Tuning a minibinder against a DUF1934 protein

How does a small helical protein grip a surface where oily and aromatic side chains lie among charged and polar ones? Covering hydrophobic groups is usually favorable, but a polar group that loses its water needs a new partner. That is the problem posed by a patch of strands and loops on our target, a DUF1934 domain-containing protein from Amphibacillus.

The target sequence is: MRLGKFFVKINLQTEIDDGHDCQQTLVDAKGELIQTERQTVIRFNEVIDQQPDVATMVTIKSDQIAIKRSGGVEMVQQFRPKQITETIYRHQFGSIRMETQTQDFYYRPMTANGSAELKLNYRTKLDGEEERTHKLLLTIKEDNQ

The starting binder, 69 residues long, is: GMKKLKKLITRINILVPFKKVRERIKEILERFAEKGLSEEDEEFLEKFFKYYPALKKEFEEAKEEVREE

Predicted structure:
Amino acid sequence: MRLGKFFVKINLQTEIDDGHDCQQTLVDAKGELIQTERQTVIRFNEVIDQQPDVATMVTIKSDQIAIKRSGGVEMVQQFRPKQITETIYRHQFGSIRMETQTQDFYYRPMTANGSAELKLNYRTKLDGEEERTHKLLLTIKEDNQ
Amino acid sequence: GMKKLKKLITRINILVPFKKVRERIKEILERFAEKGLSEEDEEFLEKFFKYYPALKKEFEEAKEEVREE
Repeated sequence: MRLGKFFVKINLQTEIDDGHDCQQTLVDAKGELIQTERQTVIRFNEVIDQQPDVATMVTIKSDQIAIKRSGGVEMVQQFRPKQITETIYRHQFGSIRMETQTQDFYYRPMTANGSAELKLNYRTKLDGEEERTHKLLLTIKEDNQ
Repeated sequence: GMKKLKKLITRINILVPFKKVRERIKEILERFAEKGLSEEDEEFLEKFFKYYPALKKEFEEAKEEVREE
């Protein structure tokens, strides 16, 4: 495990399944990864033609993960194994009460190979009704310029 | 053809968490396939795609496919 601050390229793949259909999204971005003994913090923005950008911060601890999104969307989603957490997803279109049930996660920290990886599996329930299953894969590579 | 438009509707149903927004977009896209878009529809789509720009690109591709038939 390599401690410190790294400039990184990230690829974020998300699968979302509502029980009938499954869809994927992909985000490629540049950002920063800060790895300490207790936690890793990853920050990146999606660069788009028109503002606002969505700023994302992922905080990874041994026993939990937090994902904060801001700009266009406002939320902090907490992932604690075998627990259900709640957040408010705020957007110009309205607000949604989101329950998150973490199934599992796996994090491989930044190593000598210059890569790190986060896998996160969870279910959400929107406004107490609509359920979705999520698989998130965050692939992180050191950006040596 | 309507293959790309039907695919887009399916993607919106899953990726957009706001139920009323999904329902309105679906109605607009189904209406587009048969009759075209009203000024009100175009205003709503513009607002929607401001927050879902990846879906805007898919919509433009779907429009071209519909026009080619």

Every structure and outcome here is a computed prediction, untested by experiment. Each trial makes one or two mutations in the current lead, meaning the best binder so far, and is judged against it.

Q: What happens with alanine in place of Phe18, in the loop after the binder's first helix?

A: Predicted affinity is lower. The phenylalanine ring rests against the target's Tyr89, His91, Phe93, Gly94 and Ile96, whereas the alanine variant has no reliable bound position. A methyl group is probably too small to cover this largely aromatic patch, and the starting design remains the current lead.

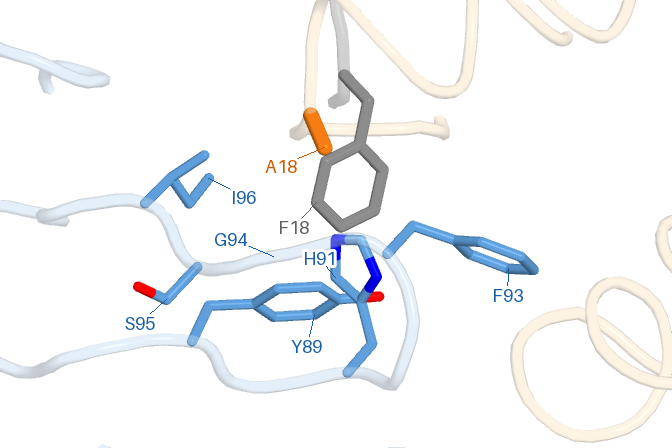
Alanine (orange) in place of binder Phe18 (gray), with target residues including Tyr89, His91, Phe93 and Ile96 in blue. Each close-up shows one of several predicted models, with close polar atoms joined by dashes; the text goes by what most predictions agree on, which may be fewer bonds.

Q: What about phenylalanine in place of Arg22 in helix 2, together with leucine in place of Tyr52 in a later loop?

A: The pair is predicted to weaken binding greatly. Arg22 forms a salt bridge with the target's Glu130, while Tyr52 only grazes the target's Tyr89 and Phe93. The variant cannot be placed with confidence. Losing the salt bridge is a plausible cause, but either mutation could contribute.

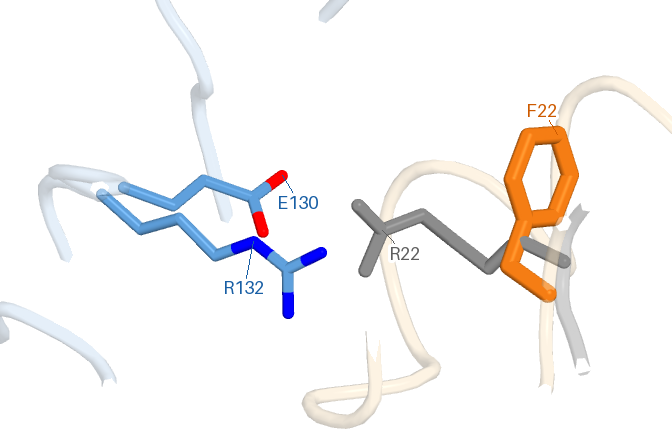
Phenylalanine in place of binder Arg22, with target Glu130 and Arg132.

Q: How does alanine in place of Val21, in helix 2, fare?

A: Predicted affinity is about the same, so valine stays. Both side chains touch the target's Phe93, suggesting that valine's extra bulk adds little. Two hydrogen bonds disappear at no evident cost: one from binder Arg11 to the backbone of target Gln24, and one from binder Tyr51 to target Gln92.

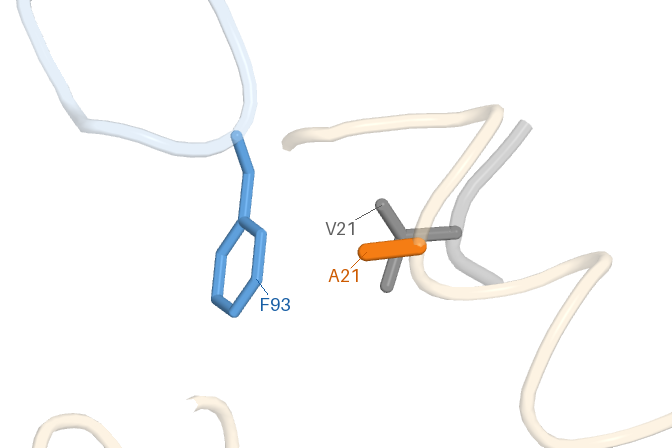
Alanine in place of binder Val21, with target Phe93.

Q: What does aspartate in place of Asn13 do in helix 1?

A: It leaves predicted binding essentially unchanged and is not kept. Both residues hydrogen-bond to the target's Arg132 through their own backbone, which may explain why this side-chain swap matters so little.

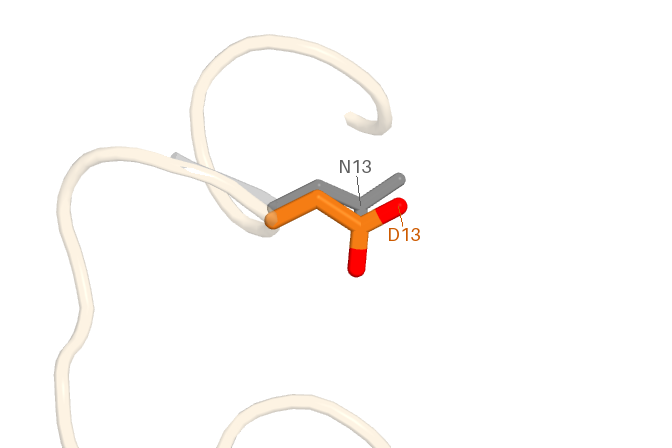
Aspartate in place of binder Asn13.

Q: And glycine in place of Val16, in the loop after helix 1?

A: Predicted affinity is much lower. Valine merely brushes the target's Arg132, so its contacts do not explain why the variant lacks a dependable fit. One possibility is that flexible glycine loosens the loop that positions the neighboring side chains.

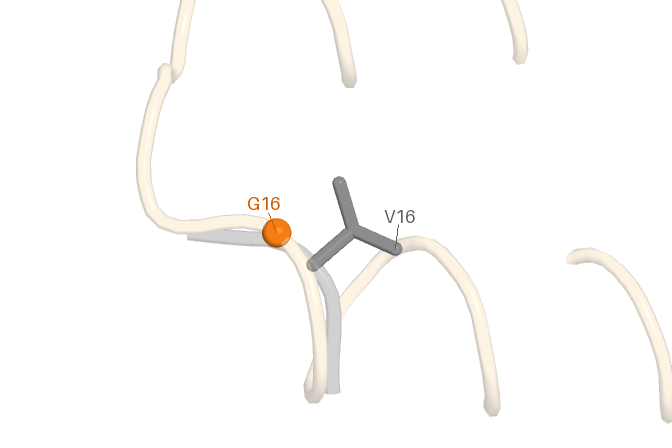
Glycine in place of binder Val16.

Q: What comes of histidine in place of Phe18?

A: This mutation is predicted to strengthen binding, and the variant becomes the current lead. Histidine keeps the ring contacts with the target's Tyr89, His91, Phe93, Gly94 and Ile96, and adds a hydrogen bond to the backbone of that glycine. A compact ring with a polar edge appears to suit the patch.

Other contacts shift too. Binder Tyr52 settles against target Phe93, binder Arg11 loses its hydrogen bonds to target Gln23 and Gln24, and binder Leu15 loses contact with target Gln23.

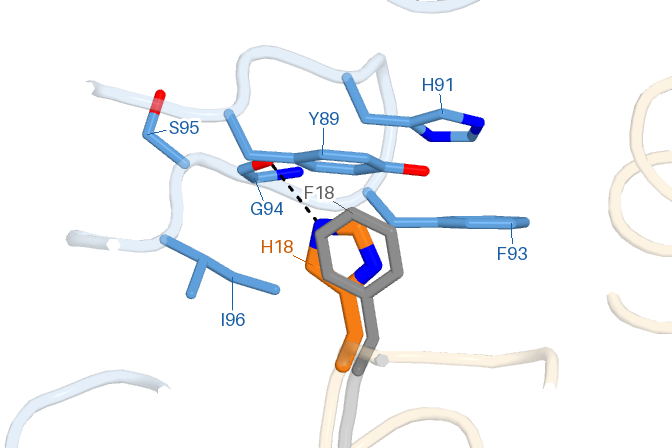
Histidine in place of binder Phe18, with target Tyr89, His91, Phe93, Gly94 and Ile96.

Q: How does the binder respond to asparagine in place of Pro53, in helix 4?

A: Predicted affinity holds steady, and proline stays. Either residue lies against the target's Ile48. The contacts that binder Arg11 and Leu15 have just lost return without clear benefit, so they do not seem decisive here.

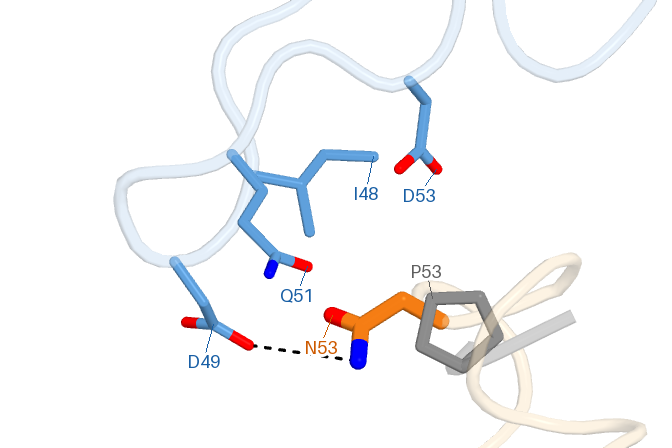
Asparagine in place of binder Pro53, with target Ile48, Asp49, Gln51 and Asp53.

Q: What if helix 3 carries arginine in place of Lys47 and aspartate in place of Lys50?

A: Predicted affinity is far lower. Lys47 lies against the target's Phe93, which arginine only skims. At binder position 50, lysine and aspartate both make just a glancing contact with target Gln51. Poorer packing could be responsible, as could the charge reversal near an acidic target loop, but this trial cannot separate them.

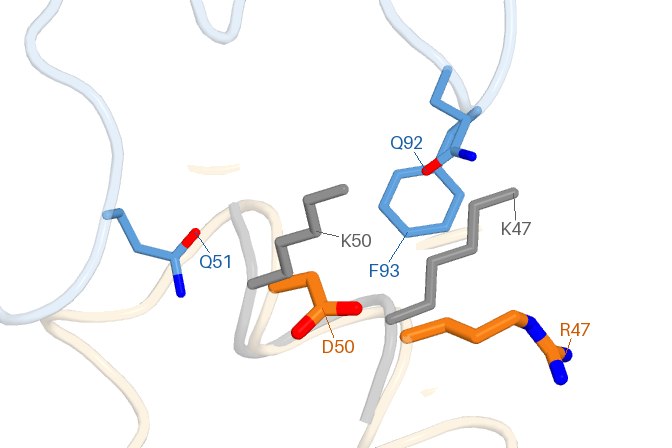
Arginine in place of binder Lys47 and aspartate in place of Lys50, with target Gln51, Gln92 and Phe93.

Q: What about leucine in place of Lys50, paired with valine in place of Tyr52?

A: Together they are predicted to weaken binding sharply. In the current lead, Lys50 hardly reaches target Gln51, while Tyr52 presses on target Phe93. No trustworthy complex emerges for the variant. Valine may be a poor substitute for an aromatic ring, though neither position is ever changed alone.

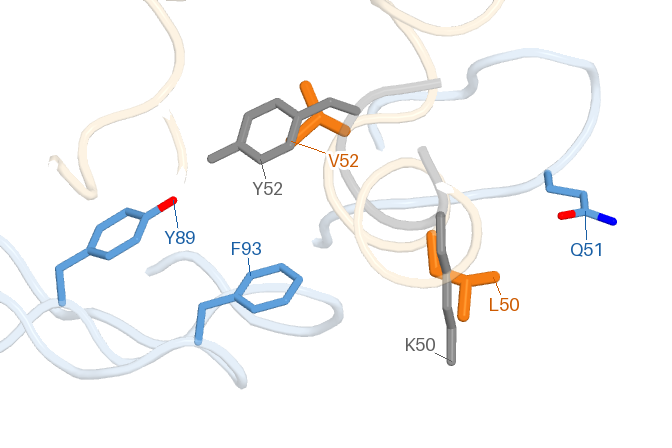
Leucine in place of binder Lys50 and valine in place of Tyr52, with target Gln51, Tyr89 and Phe93.

Q: How do isoleucine in place of Thr10, in helix 1, and glutamate in place of Lys47 fare together?

A: Predicted affinity is much lower. Thr10 touches the target's Asp21 and Gln23, and Lys47 meets its Phe93, but the variant's placement is too uncertain to assign new contacts. Isoleucine brings an oily group to polar neighbors, while glutamate is shorter than lysine and opposite in charge. Either could be costly.

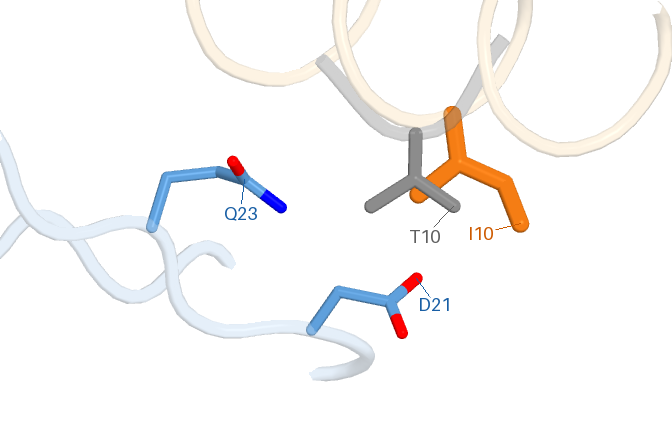
Isoleucine in place of binder Thr10, with target Asp21 and Gln23, shown with the variant laid onto the earlier design's pose.

Q: What happens with tyrosine in place of His18 and, in helix 3, glutamine in place of Tyr51?

A: These mutations are predicted to weaken binding substantially. His18 supplies ring packing and its hydrogen bond to target Gly94, while Tyr51 covers the target's Gly72, His91, Gln92 and Phe93. With both replaced, no convincing bound arrangement remains. Tyrosine may be too long for position 18, or the binder may miss the ring at 51.

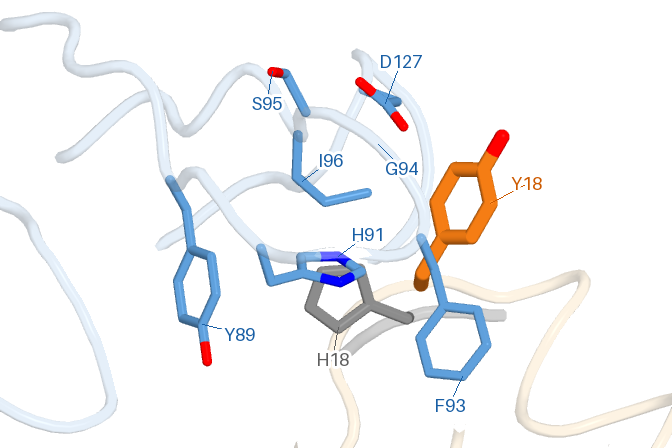
Tyrosine in place of binder His18, with target Tyr89, His91, Phe93, Gly94 and Ile96.

Q: What does tyrosine in place of Pro17 do in the loop after helix 1?

A: Predicted affinity is higher, and Tyr17 joins His18 in the current lead. Proline touches the target's Tyr89 and Ile96. Tyrosine gives up the latter but also reaches the target's Met98, Leu126 and Arg132, probably covering more hydrophobic surface. Meanwhile, binder Arg11 regains its hydrogen bond to target Gln23, and binder Leu15 picks up contact with target Thr25.

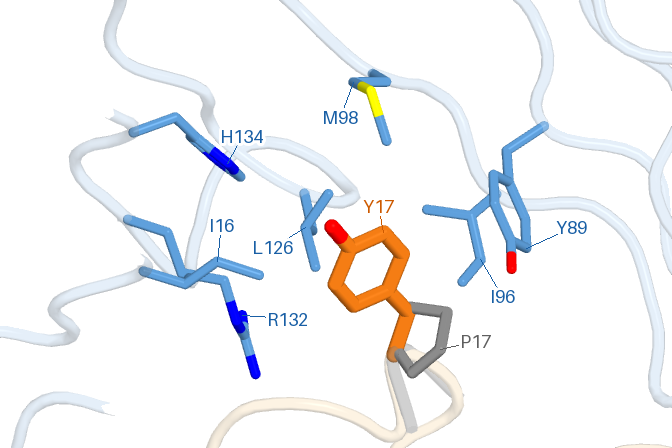
Tyrosine in place of binder Pro17, with target Tyr89, Ile96, Met98, Leu126 and Arg132.

Q: And glutamate in place of Thr10?

A: Predicted affinity is much the same, so threonine stays. Glutamate drops the contact with the target's Asp21 and only grazes its Gln23, while binder Arg11 gains a hydrogen bond to the backbone of target Gln24. Threonine's packing therefore looks dispensable.

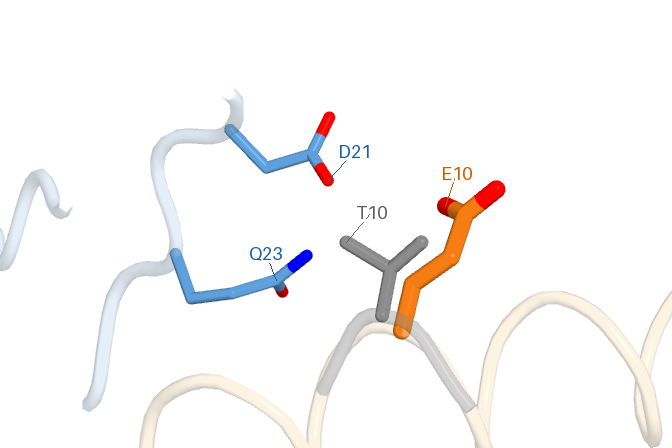
Glutamate in place of binder Thr10, with target Asp21 and Gln23.

Q: What comes of histidine in place of Arg22?

A: It is predicted to weaken binding greatly. Arginine pairs with the target's Glu130, despite the like charge of target Arg132 nearby, and the histidine variant has no well-defined bound position. Histidine is shorter and mostly uncharged at neutral pH. A need for the salt bridge would fit both this result and the earlier trial with phenylalanine here.

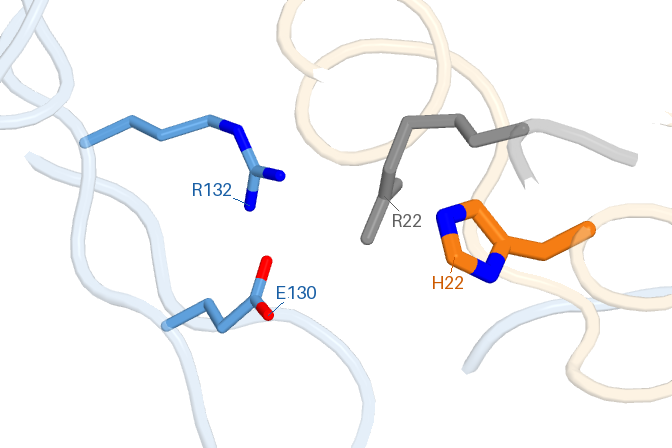
Histidine in place of binder Arg22, with target Glu130 and Arg132.

Q: How about tryptophan in place of Tyr17, with leucine in place of Phe49 in helix 3?

A: Predicted affinity is lower. Tryptophan keeps all of tyrosine's partners and adds the target's His134. Phe49 only brushes target Gln51, and leucine makes no consistent target contact. These contacts do not readily explain the drop. The larger ring may fit awkwardly, or leucine may disturb the binder's own packing.

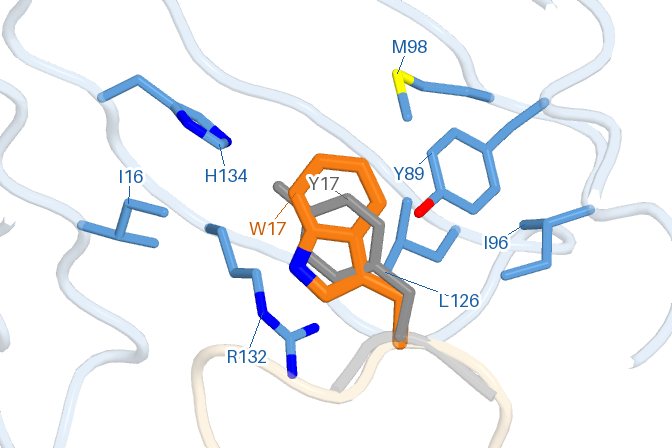
Tryptophan in place of binder Tyr17, with target Tyr89, Met98, Leu126, Arg132 and His134.

Q: What happens with phenylalanine in place of Leu15, in helix 1, and arginine in place of Tyr17?

A: The pair is predicted to strengthen binding, and both mutations enter the current lead. Where leucine touches only the target's Thr25, phenylalanine also meets its Ile16, Gln23, Asp49 and Gln50. Arginine keeps contact with the target's Tyr89 and Leu126, loses its Met98, and forms a salt bridge with its Asp49, although the positive target Arg132 is close.

Elsewhere, binder Arg11 gains a hydrogen bond to target Gln50, binder Tyr52 touches and hydrogen-bonds to target Gln51, and binder Pro53 leaves target Ile48. Closer engagement of this polar target loop plausibly explains the gain, but neither mutation can take the credit alone.

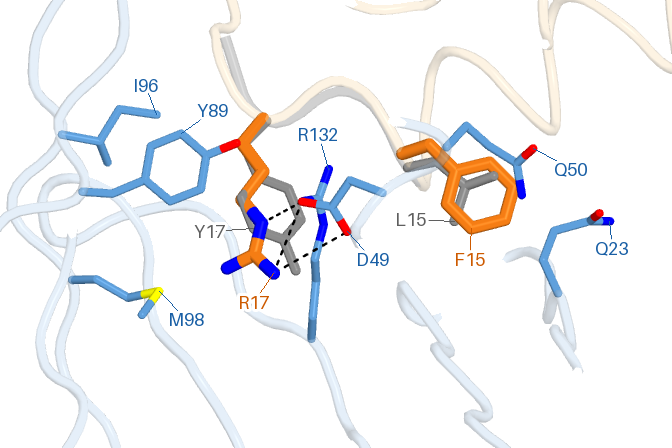
Phenylalanine in place of binder Leu15 and arginine in place of Tyr17, with target Gln23, Asp49, Gln50, Tyr89 and Arg132.

Q: What does methionine in place of Phe15 do?

A: Predicted affinity is far lower, so phenylalanine stays. The ring's broad packing gives way to a side chain with no lasting target contact. The links from binder Arg11, Arg17 and Tyr52 to target Gln50, Asp49 and Gln51, respectively, also vanish. This suggests that the rigid ring supports the surrounding polar contacts in a way flexible methionine cannot.

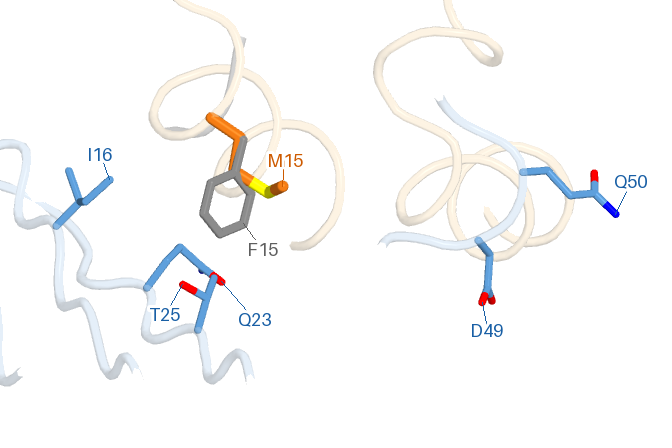
Methionine in place of binder Phe15, with target Ile16, Gln23, Thr25, Asp49 and Gln50.

The best design overall carries phenylalanine in place of Leu15, arginine in place of Pro17 and histidine in place of Phe18. Its predicted affinity is far higher than the starting binder's, and its interface is modelled with confidence.

Its sequence is: GMKKLKKLITRINIFVRHKKVRERIKEILERFAEKGLSEEDEEFLEKFFKYYPALKKEFEEAKEEVREE

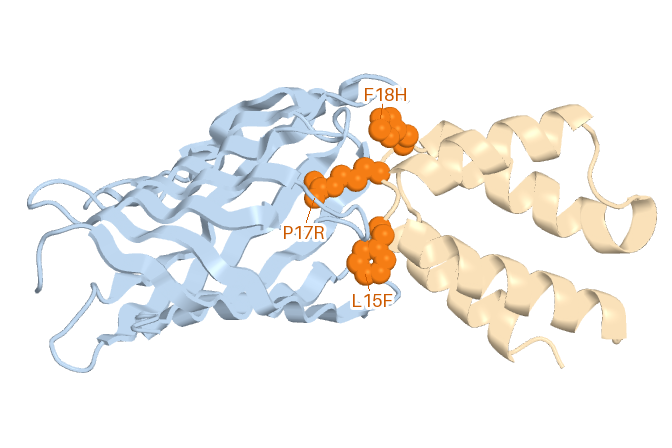
The final complex, with the target in pale blue, the binder in pale orange and the side chains that differ from the start as orange spheres.

So what does this target want? The predictions favor an interface built around the end of the binder's first helix and the residues that follow. Position 15 does best with a phenylalanine ring spanning the target's strands and polar loop. Position 18 favors a compact ring that can also hydrogen-bond to target Gly94, and position 22 a long, positive side chain that reaches target Glu130. At position 17, tyrosine improves on proline, while arginine, tested only alongside Phe15, offers a salt bridge to target Asp49. Around these, binder Ile14 lies against the target's Ile16 and nearby residues, and binder Lys47, Phe48, Tyr51 and Tyr52 gather around target Phe93.

The predictions argue against methionine at binder position 15, glycine at 16, alanine at 18 and loss of the arginine at 22. They also suggest caution at 47 and 49 through 52, and with tryptophan at 17, although that evidence comes entirely from paired mutations. Positions 10, 13, 21 and 53 each tolerate the one substitution tried alone there, without a predicted gain.